# Editing a minibinder against a JAB domain-containing protein

The target is a JAB domain-containing protein from Sphingomonas daechungensis.

Target sequence: MRYQRAEQPLKLDGPEAAQALFAGCFAESDPARECLWIAHVDSELNCIHLTRHDGIEGEADLPIRAIIADALLQQSSGLLLAHNHPSGDPTPSRMDCLSTRRLAAAASALDCQVLDHLIFAGERSISFRSLGYL

Starting minibinder: MSRAEKLERRIAALRPRLSPESRRAFDSIAAHLLEQVRAVGDDDDDLFLEVFEIFFAEYPKFLREVDRGEGPRAAEMLAYIREKFDRLRERFQ

Predicted structure:
């Protein structure tokens, strides 16, 4: 499922704005299923594109090819990622960290920055940037 | 089949579907990608080669749109893709 650009610009200029956007996304999804949301922003941090990728539990590799293709097509300047842990434990896995770093490196080829990666687990969330993983 | 042989077959399949003008632009990008694939080889998990492959996957779609007269968005995207391709090439040549 792909989300088209909002008619009214949604500015994702801080961790609170990103948290609020993705909390809304996960509130409408099945918490027992792992999925990944990607928000694309322009150079002014307006959200220009929002996508969802349904994951398979235990296969939490980021779909880097799809994300980079979307970023190319949208001419994105930045990416915000969020996924959920149905377990209720928001701790990033080793693969979460490695895949995020690989995505950031690939996005740099488009002059596109991975701005943050949030993990939602029940009522809690964590930010890669706040914890120093980015 | 080697990564280079797979790419050569894809180039051969796509090229005839393009106008003469679009073939010239396509050939430039295709030649560079093939050079990179041959230099990297089959055993390398090269992240930036993967990005070049993404550019190459999208570029002919927009060339075909231009050939069909399907609007200025395709021309804009061709220029954007070429710019990003060239900048990445310069970083890793």

Every structure and outcome here is a computer prediction, and no binding has been measured.

1. The first candidate carries L78A/Y80F, and the modelled interaction gets much weaker. Both edits sit in the binder's fourth helix, where Tyr80 rests against the target's Leu72 and Gln75, while Leu78 has no lasting contact with the target. Phenylalanine keeps the ring but drops the hydroxyl, and alanine may remove packing that supports the binder's own fold. The candidate has no reliable placement on the target, and either edit could be responsible. The starting design remains the parent sequence, the best so far.

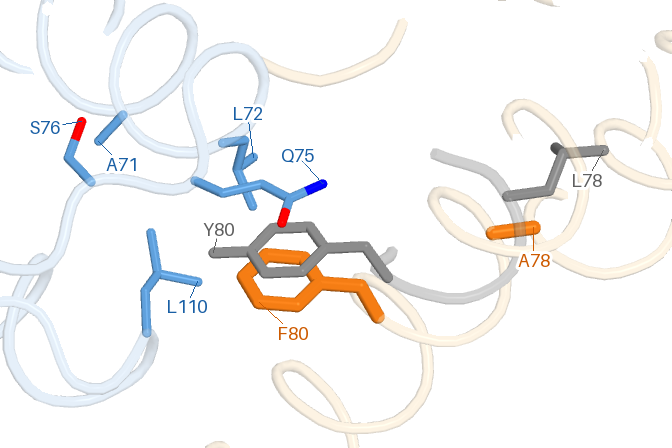
Y80F/L78A near the target's Leu72, Gln75 and Leu110, with old side chains in gray, new ones in orange and target residues in blue. Throughout, dashed lines are the polar contacts of just the one model drawn; the text goes by what most predictions agree on, which may be fewer bonds.

2. With Y80F/I81T, the predicted interaction is far weaker than the parent's. The binder's Ile81 normally joins Tyr80 against the target's Leu72. Threonine is smaller and more polar, a plausible mismatch for a leucine neighbour. But the model cannot position this candidate with confidence, and the tyrosine's hydroxyl is gone too, so the cause stays open.

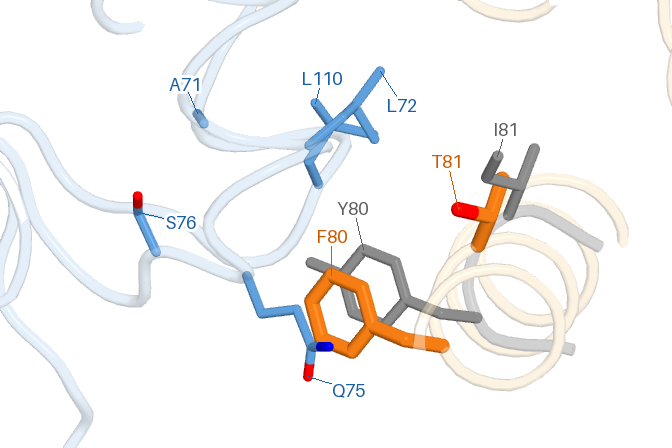
Y80F/I81T beside the target's Leu72, Gln75 and Leu110.

3. E50F/K84F greatly weakens the modelled interaction. Glu50, in the binder's third helix, only grazes the target's Arg65 and Arg102. Lys84, in the fourth, lies against the target's Leu110 and forms a salt bridge with its Asp111. Lysine suits that spot because it offers both a hydrocarbon stem and a charged tip. Phenylalanine cannot supply the charge, which may be part of why no convincing complex emerges.

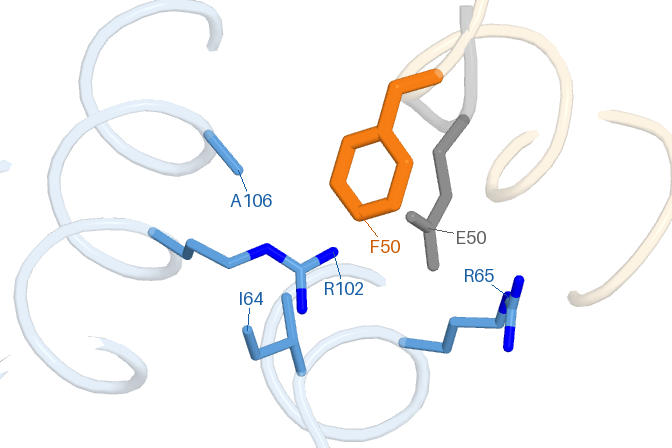
E50F with the target's Ile64, Arg65, Arg102 and Ala106.

4. Next comes F48V/Y80Q, for which the computed interaction weakens sharply. In the parent sequence, Phe48 of the third helix covers the target's Ala105 and Ala109. Alanines are so short that a partner needs bulk to pack closely over them, and valine may lack the reach. Glutamine also removes the binder's Tyr80 ring from the target's Leu72 and Gln75. The binding mode becomes too uncertain to read new contacts.

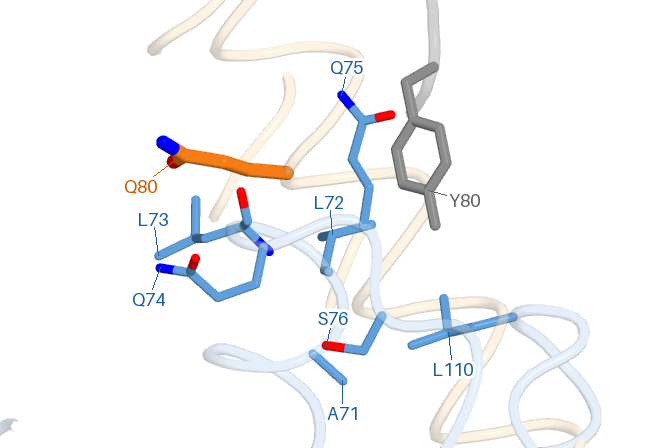
Y80Q overlaid on the parent's pose, near the target's Leu72, Gln75 and Leu110.

5. The edits E50L/R87G leave the modelled interaction much weaker. Leucine replaces the binder's lightly engaged Glu50, while glycine removes the salt bridge from the binder's Arg87 to the target's Asp111. Glycine also tends to loosen helices, and this one falls within the fourth. That makes R87G a reasonable suspect, although the candidate yields no dependable structure of the complex to check.

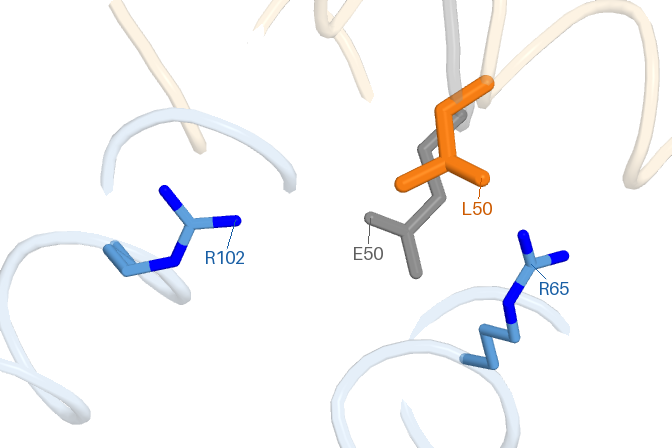
E50L superimposed on the parent's pose, with the target's Arg65 and Arg102.

6. For E58S/R87P, the predicted interaction again gets far weaker. Glu58, in the binder's third helix, leans on the target's Leu72, and serine offers less surface for that contact. Proline at binder position 87 gives up the salt bridge to the target's Asp111 and lacks the backbone NH that a helix uses for hydrogen bonding. Helix distortion could explain why the model finds no trustworthy placement.

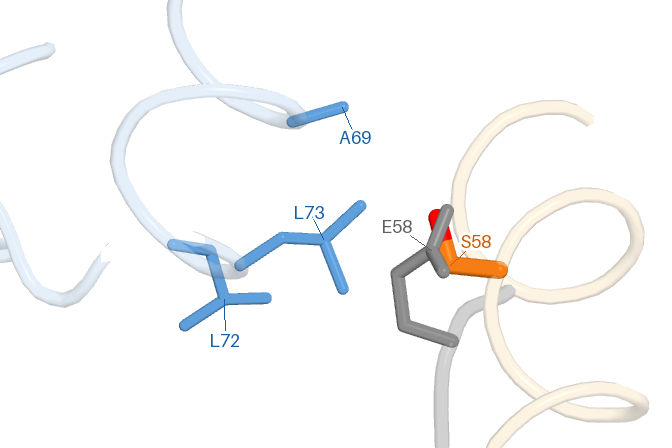
E58S overlaid on the parent's pose, facing the target's Ala69, Leu72 and Leu73.

7. F55Y/R73I makes the modelled interaction considerably weaker, with no well-defined binding mode. Phe55, in the binder's third helix, contacts the target's Leu72 and Leu110, an oily setting where an added hydroxyl might find no partner. Arg73, in the binder's fourth helix, hydrogen bonds to the backbone of the target's Leu73, which an isoleucine side chain cannot do. Either change could matter.

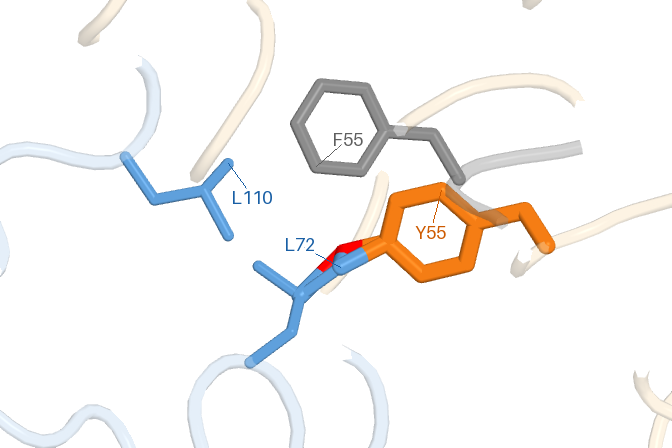
F55Y alongside the target's Leu72 and Leu110.

8. With L47I/I54V, both in the binder's third helix, the modelled interaction gets stronger. Leu47 lies against the target's Arg102, Ala105 and Ala106; Ile47 keeps Arg102 and Ala106 but exchanges Ala105 for Ile64. Val54, though smaller than isoleucine, still meets the target's Arg65, Ile68 and Ala69. The new nonpolar contact with Ile64 may help, but the edits are not tested separately. The gain comes even though the binder's Arg3 now approaches the like-charged Arg65 of the target. This candidate becomes the parent sequence.

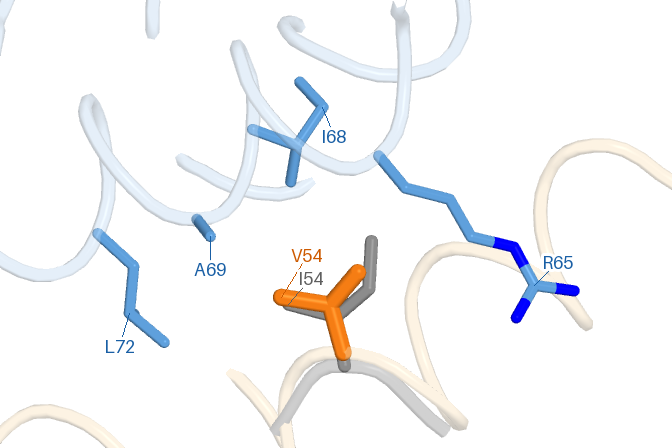
I54V with the target's Arg65, Ile68, Ala69 and Leu72.

9. Adding D45A/F55L to the new parent weakens the computed interaction by a wide margin, and the binder's placement becomes uncertain. Alanine removes the salt bridge between Asp45, in a binder loop, and the target's Arg102. Leucine keeps binder position 55 nonpolar but may fill the space by the target's Leu72 and Leu110 less well. Together with candidate 7, this hints that phenylalanine fits here, though both tests include another edit.

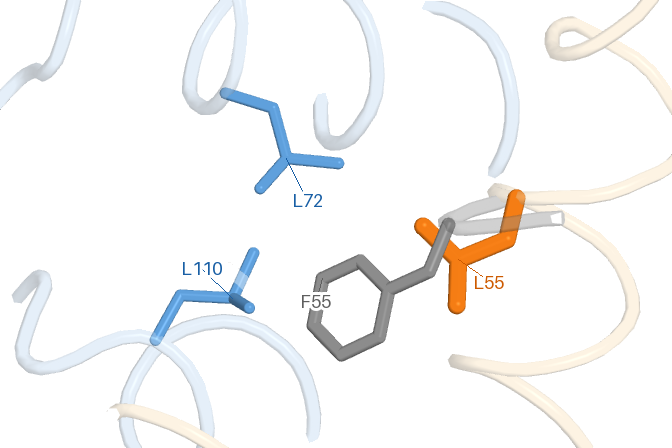
F55L next to the target's Leu72 and Leu110.

10. Under M77L/Y80T, the predicted interaction becomes much weaker. Met77, in the binder's fourth helix, touches the target's Leu73, and branched leucine may adapt less easily than flexible methionine. Threonine has a hydroxyl, as the binder's Tyr80 does, but hardly its reach toward the target's Leu72 and Gln75. These remain guesses, because the model gives no credible arrangement of the pair.

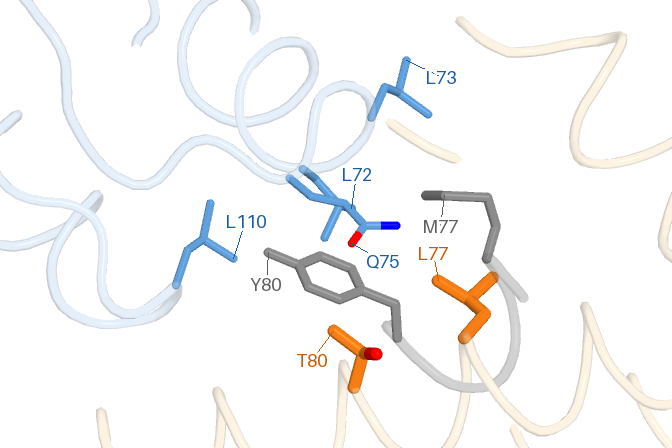
Y80T/M77L laid over the parent's pose, with the target's Leu72, Leu73, Gln75 and Leu110.

11. F48L/R91N brings a large weakening of the modelled interaction and no reliable complex. Arg91, late in the binder's fourth helix, merely brushes the target's Ser108 and Ala109, so asparagine has little direct contact to lose. The binder's Phe48 has more at stake over the target's Ala105 and Ala109. As with valine in candidate 4, a smaller side chain may cover that patch poorly.

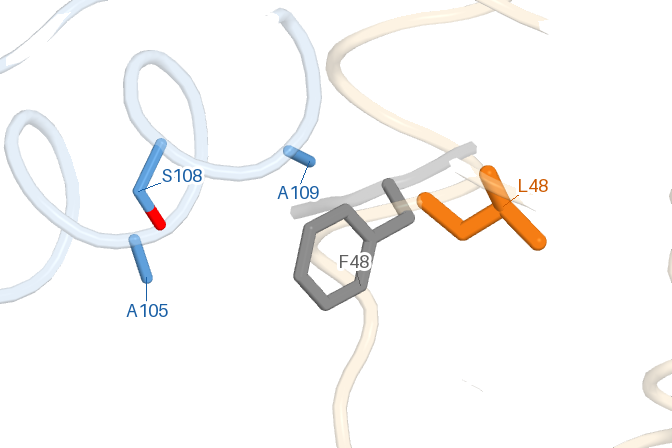
F48L over the target's Ala105, Ser108 and Ala109.

12. The candidate with E50R/Y80W has a far weaker predicted interaction. In the current parent sequence, Glu50 forms salt bridges with the target's Arg65 and Arg102, so arginine would replace attraction with likely repulsion. Tryptophan keeps binder position 80 aromatic but may be too bulky beside the target's Leu72 and Gln75. With the binder's position unresolved, neither idea can be confirmed.

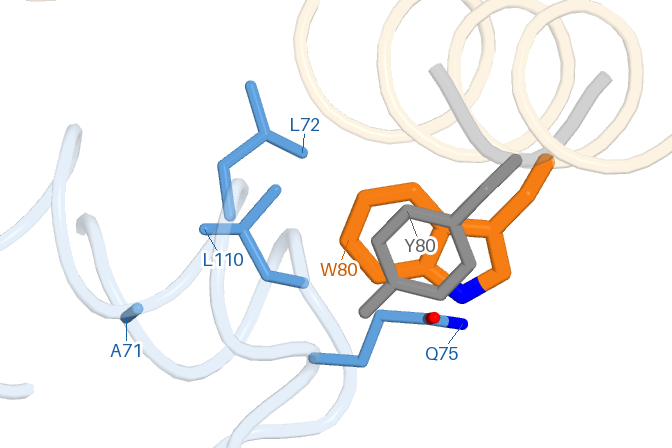
Y80W near the target's Leu72, Gln75 and Leu110.

13. E50L/E76R strengthens the modelled interaction. Binder position 50 gives up its salt bridges, and Leu50 nestles against the target's Ile64 and Arg65, so nonpolar packing seems a workable substitute for charge pairing. In the fourth helix, Glu76 only skims the target's Gln75 and Arg76 has no persistent contact, though it could contribute indirectly. Elsewhere on the binder, Arg3 moves away from the target's Arg65, Val54 loses touch with that same residue, and Asp45 swaps its salt bridge to the target's Arg102 for a backbone hydrogen bond. E50L also appears in candidate 5, which strengthens the suspicion of R87G there, although the parents differ. Both edits enter the parent sequence.

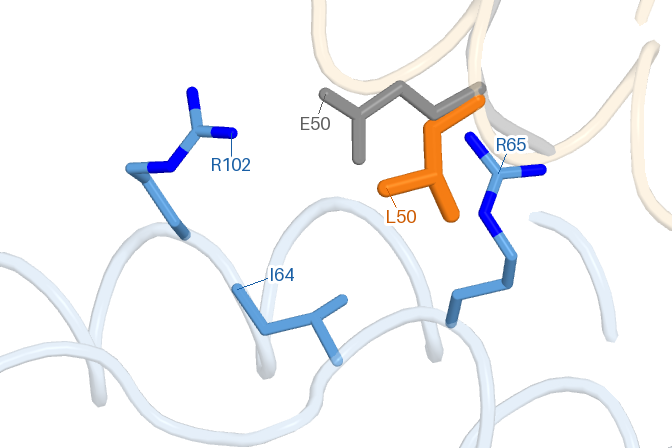
E50L with the target's Ile64, Arg65 and Arg102.

14. With E53Q/Y80F, the computed interaction gets very much weaker, and no binding mode stands out. Glutamine resembles Glu53, in the binder's third helix, but lacks the charge for its salt bridge to the target's Arg65. The binder's Tyr80 again loses its hydroxyl beside the target's Leu72 and Gln75. Y80F has now accompanied a large loss with three different partner edits, suggesting that the hydroxyl matters, though the known contacts do not show why.

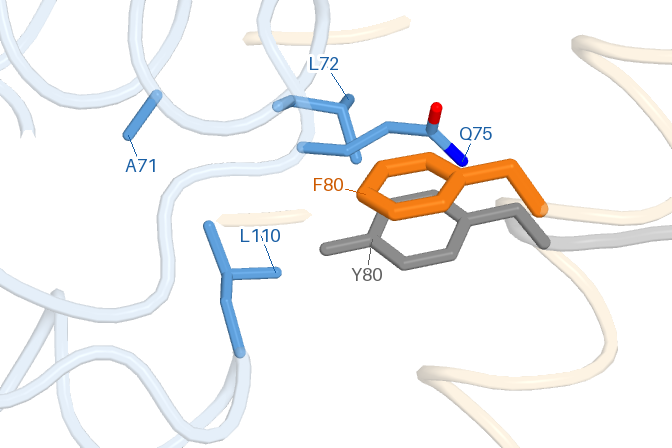
Y80F beside the target's Ala71, Leu72, Gln75 and Leu110.

15. E58V/I81T makes the modelled interaction weaker. The binder's Glu58 now spans the target's Leu72 and Leu73, whereas Val58 reaches only Leu72. The binder's Ile81 sits firmly against that same Leu72, but Thr81 scarcely meets it. Both edits therefore thin the packing around the target's leucines, and the binder's Arg3 also returns to the neighbourhood of the target's Arg65.

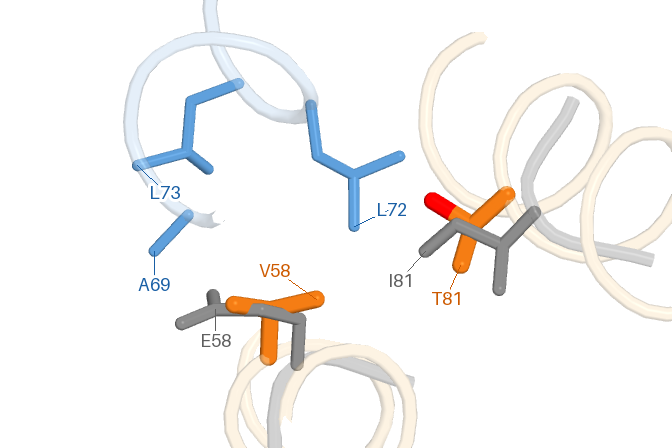
E58V/I81T facing the target's Ala69, Leu72 and Leu73.

16. With E58V/G71P, the predicted interaction is essentially unchanged, so the parent sequence stays. The binder's Val58 again keeps the target's Leu72 and loses Leu73. Binder position 71 lies in a loop, where proline is often easier to accommodate, and neither residue there has a stable target contact. Unless proline is offsetting a loss, E58V is tolerated, pointing to I81T as the likelier cause of the weakening in candidate 15.

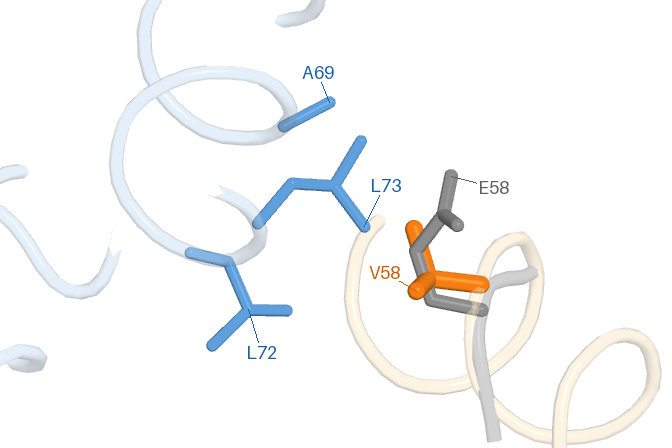
E58V with the target's Ala69, Leu72 and Leu73.

The best design overall is candidate 13, which carries L47I/E50L/I54V/E76R. Its modelled interaction is much stronger than the starting design's, and its interface is predicted with confidence.

Final minibinder: MSRAEKLERRIAALRPRLSPESRRAFDSIAAHLLEQVRAVGDDDDDIFLLVFEVFFAEYPKFLREVDRGEGPRAARMLAYIREKFDRLRERFQ

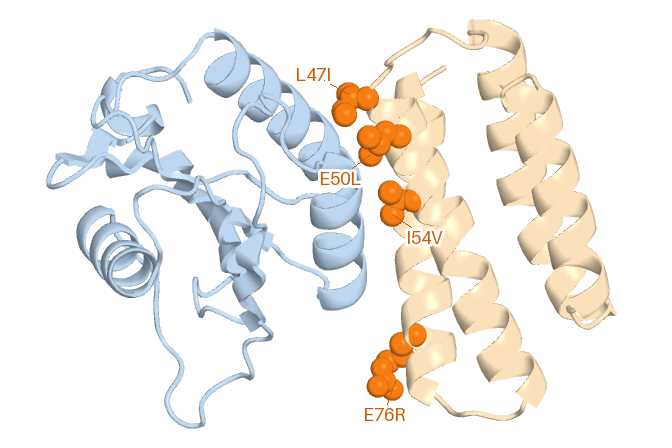
The whole final complex, with the target in pale blue, the binder in pale orange and side chains that differ from the start as orange spheres.

The predictions favor a largely nonpolar face built from the binder's third and fourth helices. Medium-sized aliphatic side chains suit one side of it: Ile47 and Leu50 meet the target's Ile64, and Val54 meets its Ile68 and Ala69. The binder's Phe48, Val51 and Leu88 cover the target's Ala105, Ala106 and Ala109 between them. Around the target's Leu72, Leu73 and Leu110, the preferred set of binder residues is Phe55, Phe62, Met77, Tyr80 and Ile81, while position 58 appears to accept either glutamate or valine.

Opposite charges complete the modelled interface, with the binder's Glu53 pairing with the target's Arg65, and its Lys84 and Arg87 with the target's Asp111. Salt bridges are not all indispensable, since the best design does without them at binder positions 45 and 50.

The predictions disfavor replacing the binder's Tyr80 or Phe55, shrinking Phe48, making Ile81 polar, removing the charges at 53, 84 or 87, and putting glycine or proline into the fourth helix. Every candidate carries two edits, so these cautions are inferences, with the most repeated support for keeping Tyr80.